The starting design was a 69-residue minibinder modelled against lysozyme. All the structures and effects described here are computational predictions, and none has been tested by experiment.

Target sequence: MDIDKLREQLEIDEGVKYEIYKDHLGYPTCGIGHLILESDPEHGEPVGTAVSEERVKELFDKDCQVMIDECKILYPDFDNLPEEVQQIIANMMFNMGRPRLSKFKGMKAGVDSQDWQKAADEMVDSGWYRQVTNRAQRLVDRMRTVGIV

Starting binder sequence: MKKSLKEIYDEADDRYYEENPDEDPEFMSDEALEAIMERVVREAPDATDDELLQVFAPAFRLYRQKNYQ

The predicted pose of the binder on its target:
């Protein structure tokens, strides 16, 4: 899958900040929704400390590898799915995590049967769609275009 | 047999929705996130803070985005 394409889309969907900030739960965060770990050199640095574009990309590449590994748990044939389907699943995984995404059994049935319209319909028929409707609609629109043309 | 952190998280999530059948499992409420996190921390006493943050990171992204809607 094209990691640069995923990163560019997630910068839009999640936002990106080139500084340390606190999320609404009070956890130090930077880049593309990266929670600062005790093992990160940014740990303990004050809010507003600059984080370079290069460092943000480095953090995303690490977080992305974890997310891809989680995608392969739910979709063992993930690498064989169409690129656009990989992009959609990865975006959702980054947004909600494996336990939440594992509840989307109808979507998985659609993906497993290569019925992209069924997958899209099941994505719409979810609490997640109502929770983050604008982002979800963008992903639904992309899923409906898989296999067209 | 010792369960992995991922297994503990998956089981805590499943248990929450078994105990709260009226809640939508494809939606993350404040109550669900708090309850699931509390159970995971209690049942994974050997997990480091970094390990816990890594498994909860997506849930925090979803919850944060809900509030910016």
């Amino acid at each position: 899958m094209d990691i640069d394409k995923l990163r560019e889309q997630l910068e839009i969907d999640e936002g990106v900040k080139y500084e340390i900030y606190k999320d609404h739960l009070g956890y130090p965060t930077c880049g593309i929704g990266h929670l600062i770990l005790e093992s990160d050199p940014e740990h303990g640095e004050p809010v507003g400390t600059a984080v370079s574009e290069e460092r943000v990309k480095e953090l995303f590449d690490k977080d992305c590898q974890v997310m891809i590994d989680e995608c392969k748990i739910l979709y063992p044939d993930f690498d064989n799915l169409p690129e656009e389907v990989q992009q959609i699943i990865a975006n959702m995984m980054f947004n909600m995590g494996r336990p939440r995404l594992s509840k989307f059994k109808g979507m998985k049935a659609g993906v497993d049967s290569q019925d992209w319209q069924k997958a899209a319909d099941e994505m719409v028929d979810s609490g997640w769609y109502r929770q983050v409707t604008n982002r979800a609609q963008r992903l639904v629109d992309r899923m409906r275009t898989v296999g067209i043309v | 047999m010792k369960k992995s952190l991922k297994e503990i998280y998956d089981e805590a999530d499943d248990r929450y929705y078994e105990e709260n059948p009226d809640e939508d499992p494809e939606f993350m409420s404040d109550e669900a996130l708090e309850a699931i996190m509390e159970r995971v921390v209690r049942e994974a006493p050997d997990a480091t803070d970094d390990e816990l943050l890594q498994v909860f990171a997506p849930a925090f992204r979803l919850y944060r985005q809900k509030n910016y809607q």

The binder met the target through two helices and a loop. Helix 1 lay against target P99 and formed salt bridges with target E70, R98, R100 and K103. The loop spanning binder positions 24 to 28 ran past target K103 and the stretch from S126 to Q131. Helix 3 reached from target L37 and E38, past L25 and F94, to R135. Each step changed the parent, meaning the best design up to that point.

## Step 1: position 10

According to the prediction, D to L at position 10 made the binder better at holding the target. The aspartate in helix 1 had formed a salt bridge with target R98, whereas leucine rested against target P99. A proline ring offers a nonpolar surface, and covering it may have been worth more than an ion pair competing with water. This design became the parent.

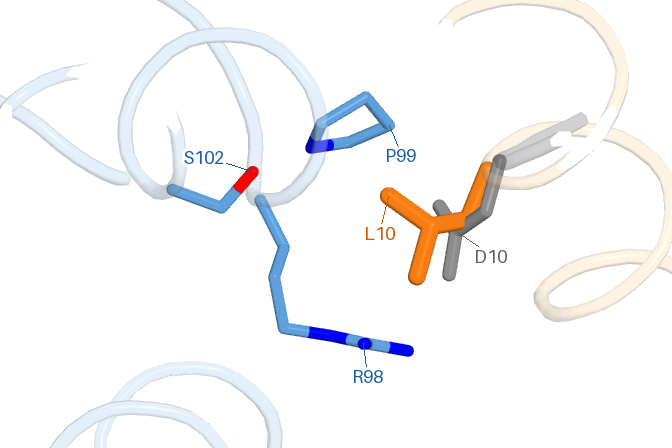
D to L at position 10 beside target R98, P99 and S102, with the old side chain gray, the new one orange and target residues blue. In every panel, a dashed line is a polar contact in that particular model; only those that persist from model to model count as bonds in the text.

## Step 2: position 63

For Y to F at position 63, the computed verdict was roughly neutral. Tyrosine in helix 3 had touched target H24 and L25. Phenylalanine lost L25, but stayed against H24 and gained a backbone hydrogen bond to it. The tyrosine hydroxyl seemed dispensable, and the parent was unchanged.

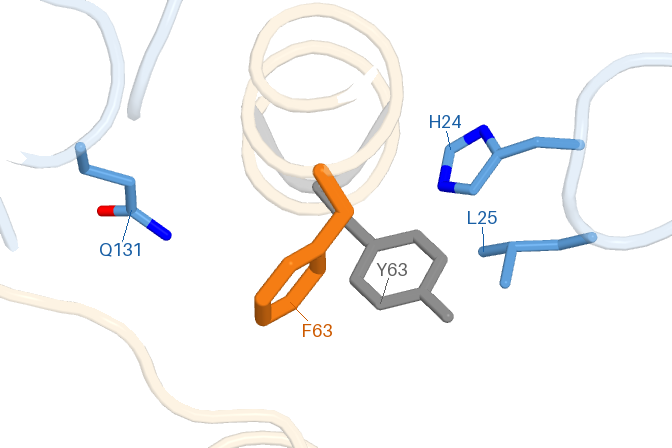
Y to F at position 63, with target H24, L25 and Q131.

## Step 3: positions 17 and 28

Applied together, Y to D at position 17 and M to H at position 28 were predicted to be highly detrimental to binding. Position 17 in helix 1, formerly at the fringe of the interface, gained a salt bridge with target K103. In the loop, histidine hydrogen-bonded to target R100, but the backbone bond from position 28 to target Q131 disappeared, as did that between binder E26 and target W128. A disturbed loop may have outweighed the new polar contacts, though neither replacement could be blamed individually. Both were discarded.

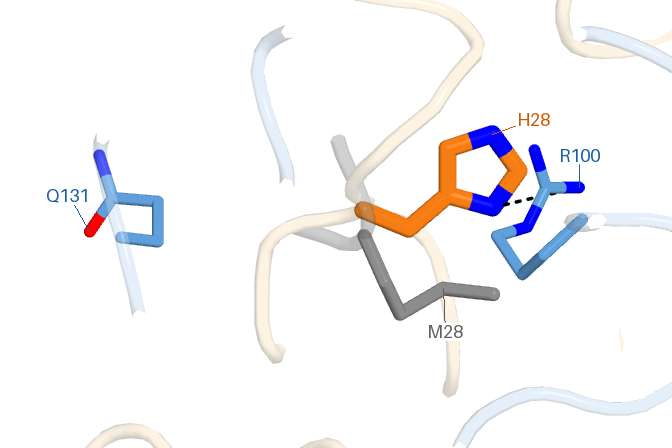
M to H at position 28, with target R100 and Q131.

## Step 4: positions 10 and 62

In the model, L to V at position 10 with L to E at position 62 appeared to compromise binding. Valine still touched target P99. Glutamate in helix 3 kept the backbone hydrogen bond to target N95 but lost leucine's close fit against that residue, and the loop lost backbone bonds to target W128 and Q131. Either the smaller side chain or the added charge could have been responsible. The parent stayed.

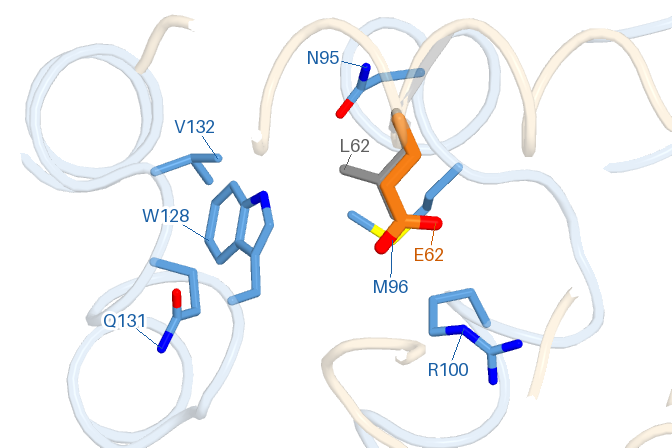
L to E at position 62, with target N95, M96, Q131 and V132.

## Step 5: position 36

I to Q at position 36 weakened predicted binding and was dropped. Both side chains, in helix 2, only grazed target R100, so direct contacts explained little. Isoleucine may have helped hold the binder's own helices together.

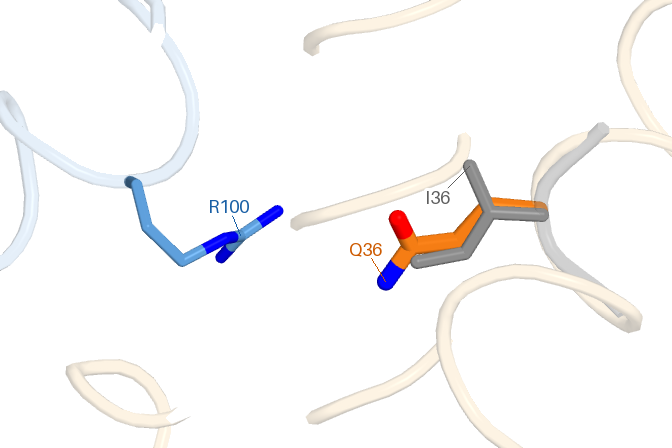
I to Q at position 36, with target R100.

## Step 6: positions 9 and 58

As far as predicted binding went, Y to L at position 9 with P to R at position 58 was very damaging. Leucine in helix 1 preserved the contact with target P99. Proline in helix 3 had nestled against target M96 and G97, while arginine lay against target V66 instead, and the loop lost backbone bonds to target W128 and Q131. The long, charged side chain may have fitted poorly, although the pairing left the cause uncertain. Neither replacement was kept.

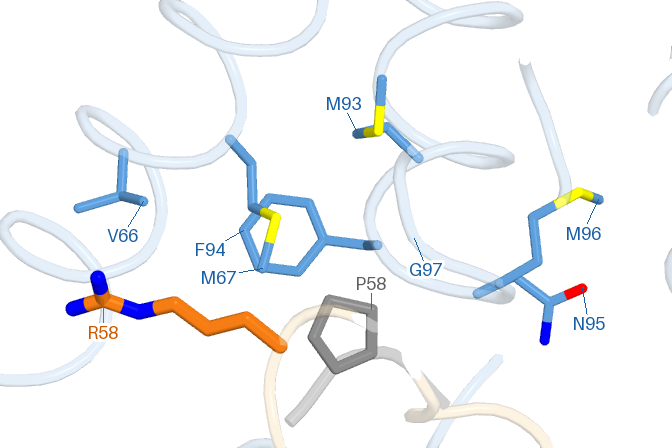
P to R at position 58, with target V66, M96 and G97.

## Step 7: position 13

The prediction was that D to N at position 13 left the binder worse at holding the target. Asparagine in helix 1 still touched target P99, but the neutral amide gave up aspartate's salt bridges with target R100 and K103. In this parent, apparently, nothing made up for the lost attraction, and the replacement was not adopted.

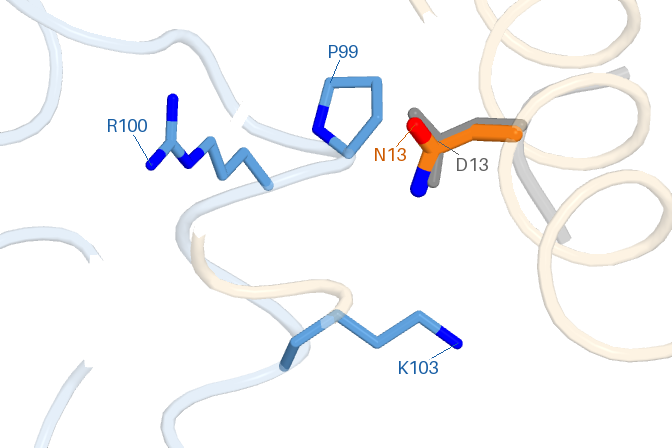
D to N at position 13, with target P99, R100 and K103.

## Step 8: position 65

Q to E at position 65 was judged stabilizing for the modelled complex. Glutamine in helix 3 had hydrogen-bonded to target N95, R135 and the backbone of target D13. Glutamate lost that backbone bond, kept N95 and formed a salt bridge with R135. This pairing presumably outweighed repulsion from nearby target E14. The variant became the parent.

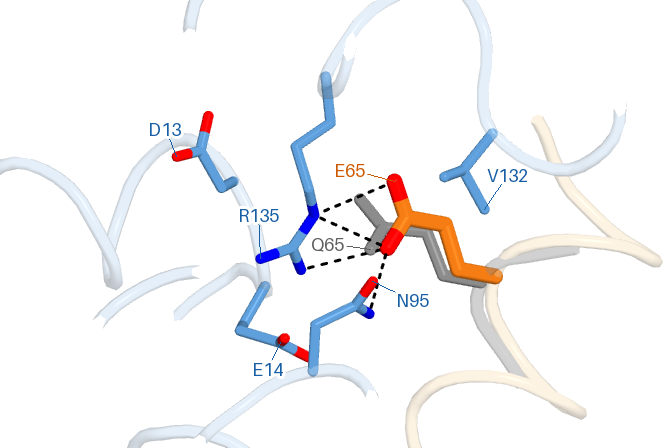
Q to E at position 65, with target D13, E14, N95, V132 and R135.

## Step 9: position 68

Applied to this parent, Y to Q at position 68 was predicted to be about neutral for binding. Either residue at the end of helix 3 leaned on target H24, suggesting that an aromatic ring was unnecessary there. Binder R64 gained a salt bridge with target E14 without clear benefit, and the parent was retained.

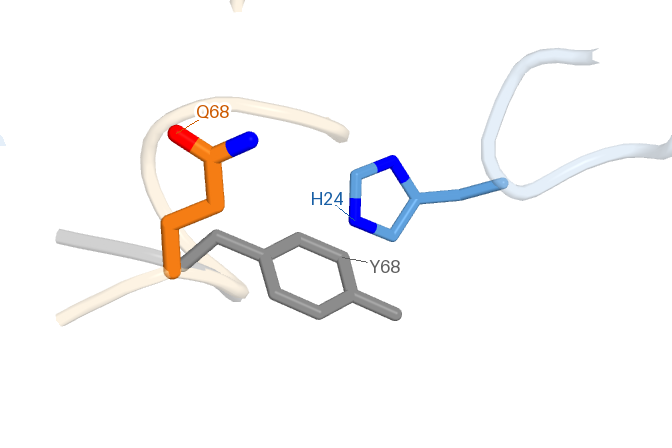
Y to Q at position 68, with target H24.

## Step 10: position 60

In the calculation, F to I at position 60 appeared to impair binding. Phenylalanine in helix 3 had spanned target L25, Y27 and L35. Isoleucine no longer reached L25, and binder L62 lost its backbone bond to target N95. The broad ring probably covered this nonpolar patch better than a smaller, branched side chain. Phenylalanine stayed.

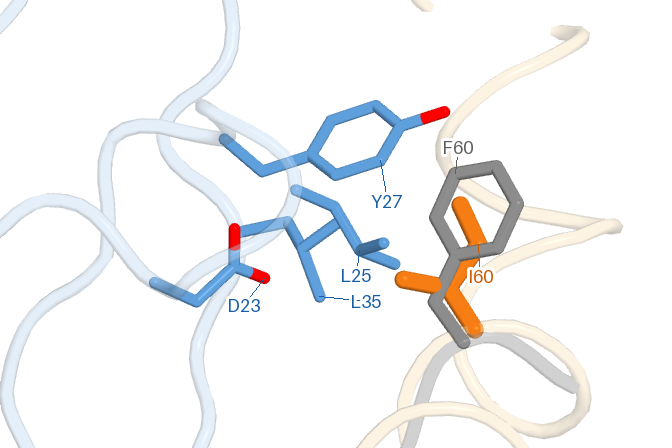
F to I at position 60, with target L25, Y27 and L35.

## Step 11: position 7

E to Q at position 7 had essentially no effect on predicted binding. Neither residue at this helix 1 position made a lasting contact with the target, which probably explained why the charge mattered so little. The replacement was not carried forward.

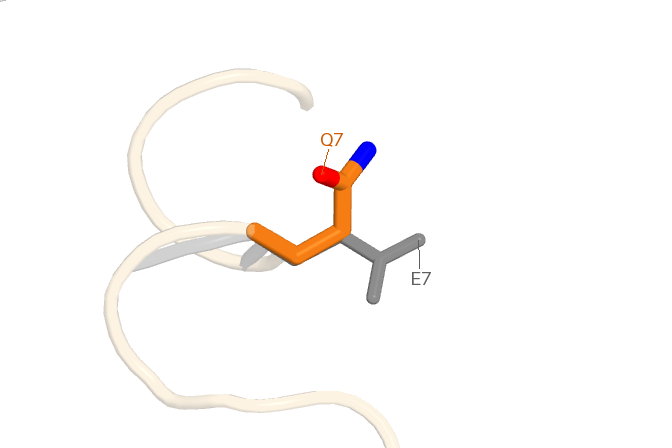
E to Q at position 7, with no target residue near enough to be drawn.

## Step 12: positions 13 and 28

For predicted binding, D to N at position 13 with M to L at position 28 was detrimental. Leucine reproduced methionine's contacts with target R100 and Q131. Asparagine hydrogen-bonded to R100 but again lacked the salt bridges, and binder E26 lost touch with target K103. The result resembled step 7, though leucine's own effect remained unknown. The parent stood.

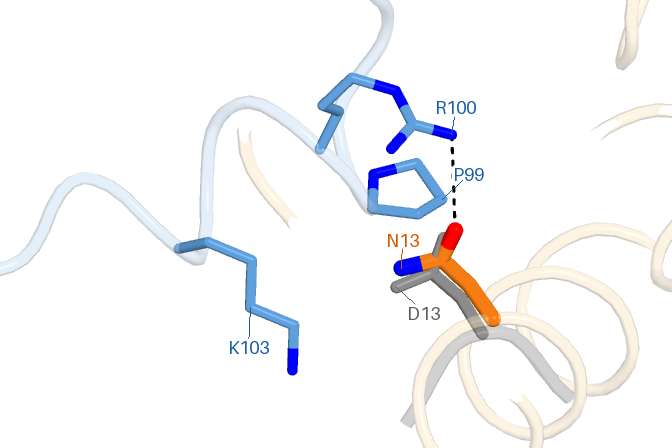
D to N at position 13, with target P99, R100 and K103.

## Step 13: position 6

According to the model, K to A at position 6 made the binder much worse at holding the target. Lysine had lain along target E70 and formed a salt bridge with it, whereas alanine merely brushed target R98. The long, positive side chain seemed to anchor this end of helix 1, and it was retained.

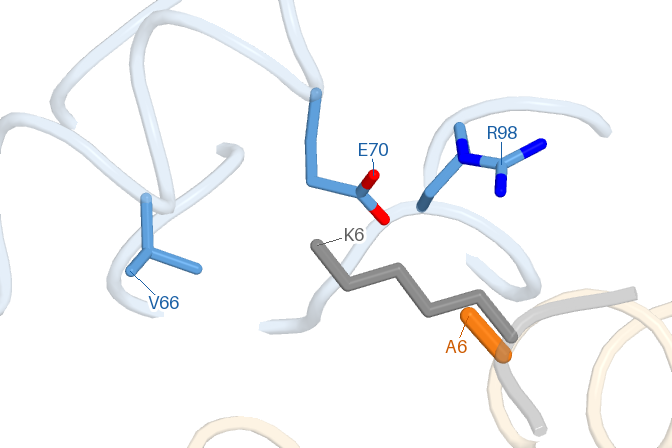
K to A at position 6, with target V66, E70 and R98.

## Step 14: positions 13 and 26

For D to N at position 13 with E to T at position 26, the computed verdict was favorable for binding. Asparagine again lost the salt bridges while staying against target P99. Threonine preserved the loop's contacts with target K103, F104, S126 and W128, and added a hydrogen bond to the backbone of target G127. Binder Y17 also bonded to target R100, and binder R64 paired with target E14.

Since asparagine had fared poorly before, threonine was the likelier source of the gain, perhaps because a short, neutral side chain fitted the loop better. It was never tried alone, however, and similar new contacts had appeared in step 12. Both replacements entered the parent.

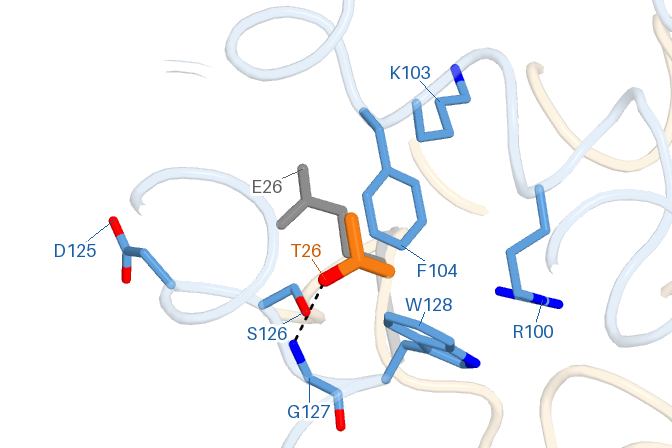
E to T at position 26, with target K103, F104, S126, G127 and W128.

## Step 15: position 14

Applied to the new parent, D to E at position 14 was predicted to harm binding severely. Despite the identical charge, the longer side chain in helix 1 lost the salt bridge with target K103, and binder T26 slipped away from target K103 and S126. The ion pair apparently depended on side-chain length, so aspartate stayed.

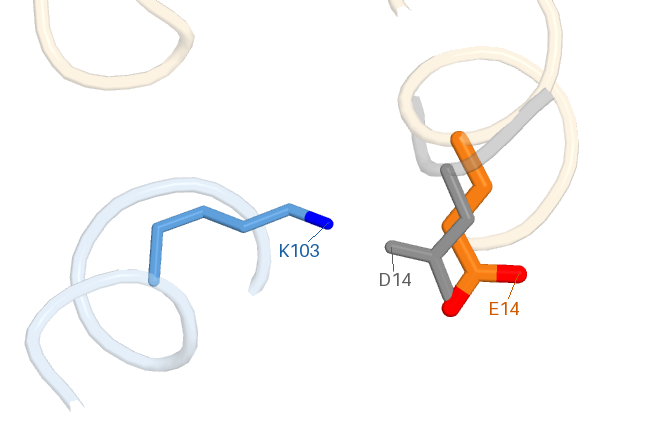
D to E at position 14, with target K103.

## Step 16: position 58

In the prediction, P to H at position 58 appeared to compromise binding badly, and it was discarded. The variant could not be placed reliably on the target, so its contacts were unknown. Together with step 6, this suggested that the space beside target M96 and G97 suited compact proline better than a bulky, polar residue.

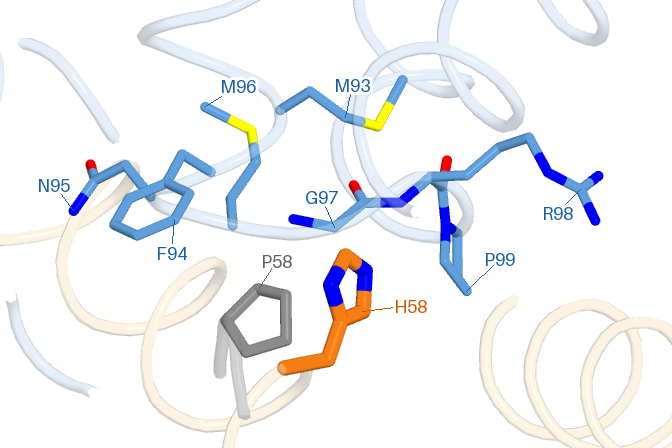
P to H at position 58, laid onto the parent's pose, with target M96 and G97.

## Step 17: position 61

R to A at position 61 greatly weakened predicted binding, leaving no trustworthy model of the complex. Arginine in helix 3 had lain against target E14 and F94 and hydrogen-bonded to the backbones of target G33 and F94. Alanine has neither that reach nor those hydrogen-bond donors, so a central anchor was probably lost. Arginine was kept.

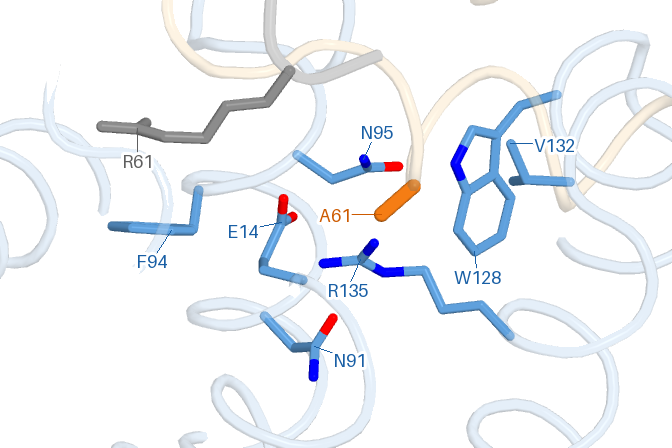
R to A at position 61, laid onto the parent's pose, with target E14, F94 and N95.

## Step 18: position 24

As far as modelled binding went, D to Y at position 24 was strongly detrimental. Aspartate in the loop had formed a salt bridge with target R130 and a hydrogen bond to the backbone of target G127. Tyrosine only rested against R130, apparently a poor substitute for those polar ties. The parent was unchanged.

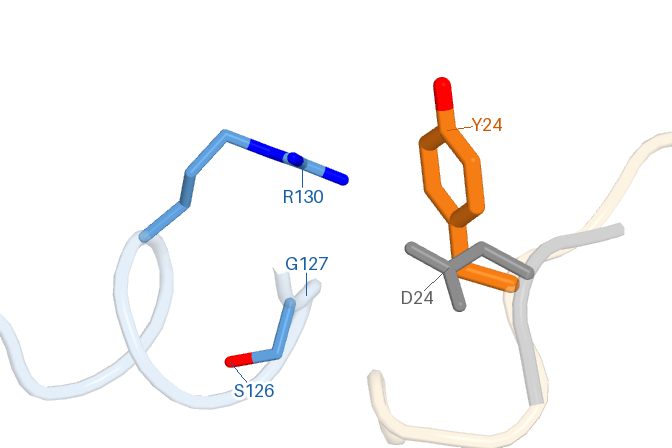
D to Y at position 24, with target S126, G127 and R130.

## The resulting design

The best design came from step 14 and carried D to L at position 10, D to N at position 13, E to T at position 26 and Q to E at position 65. Its interface was modelled with confidence, and its predicted binding was far better than at the start.

Final binder sequence: MKKSLKEIYLEANDRYYEENPDEDPTFMSDEALEAIMERVVREAPDATDDELLQVFAPAFRLYREKNYQ

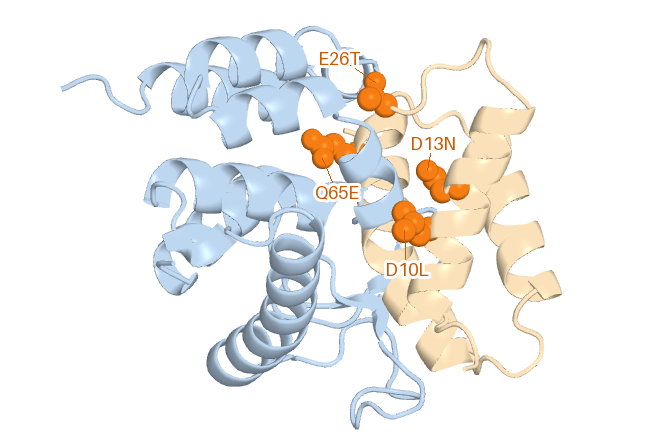
The final complex, with the target pale blue, the binder pale orange and the side chains that differ from the start as orange spheres.

## What the target asked of a binder

The predictions favored well-placed charges: binder K6 against target E70, short acidic D14 and D24 against target K103 and R130, E65 against target R135, and R61 reaching the target backbone at G33 and F94. On nonpolar surfaces they favored binder L10 over target P99, compact P58 beside target M96 and G97, and aromatic F60 across target L25, Y27 and L35. In the loop they favored T26 together with N13, and intact backbone bonds to target W128 and Q131.

Binder positions 7, 63 and 68 tolerated the replacements tried. The predictions argued against truncating K6 or R61, lengthening D14, shrinking F60, putting bulk at positions 24 or 58, making I36 polar, or removing the charge at position 13 on its own.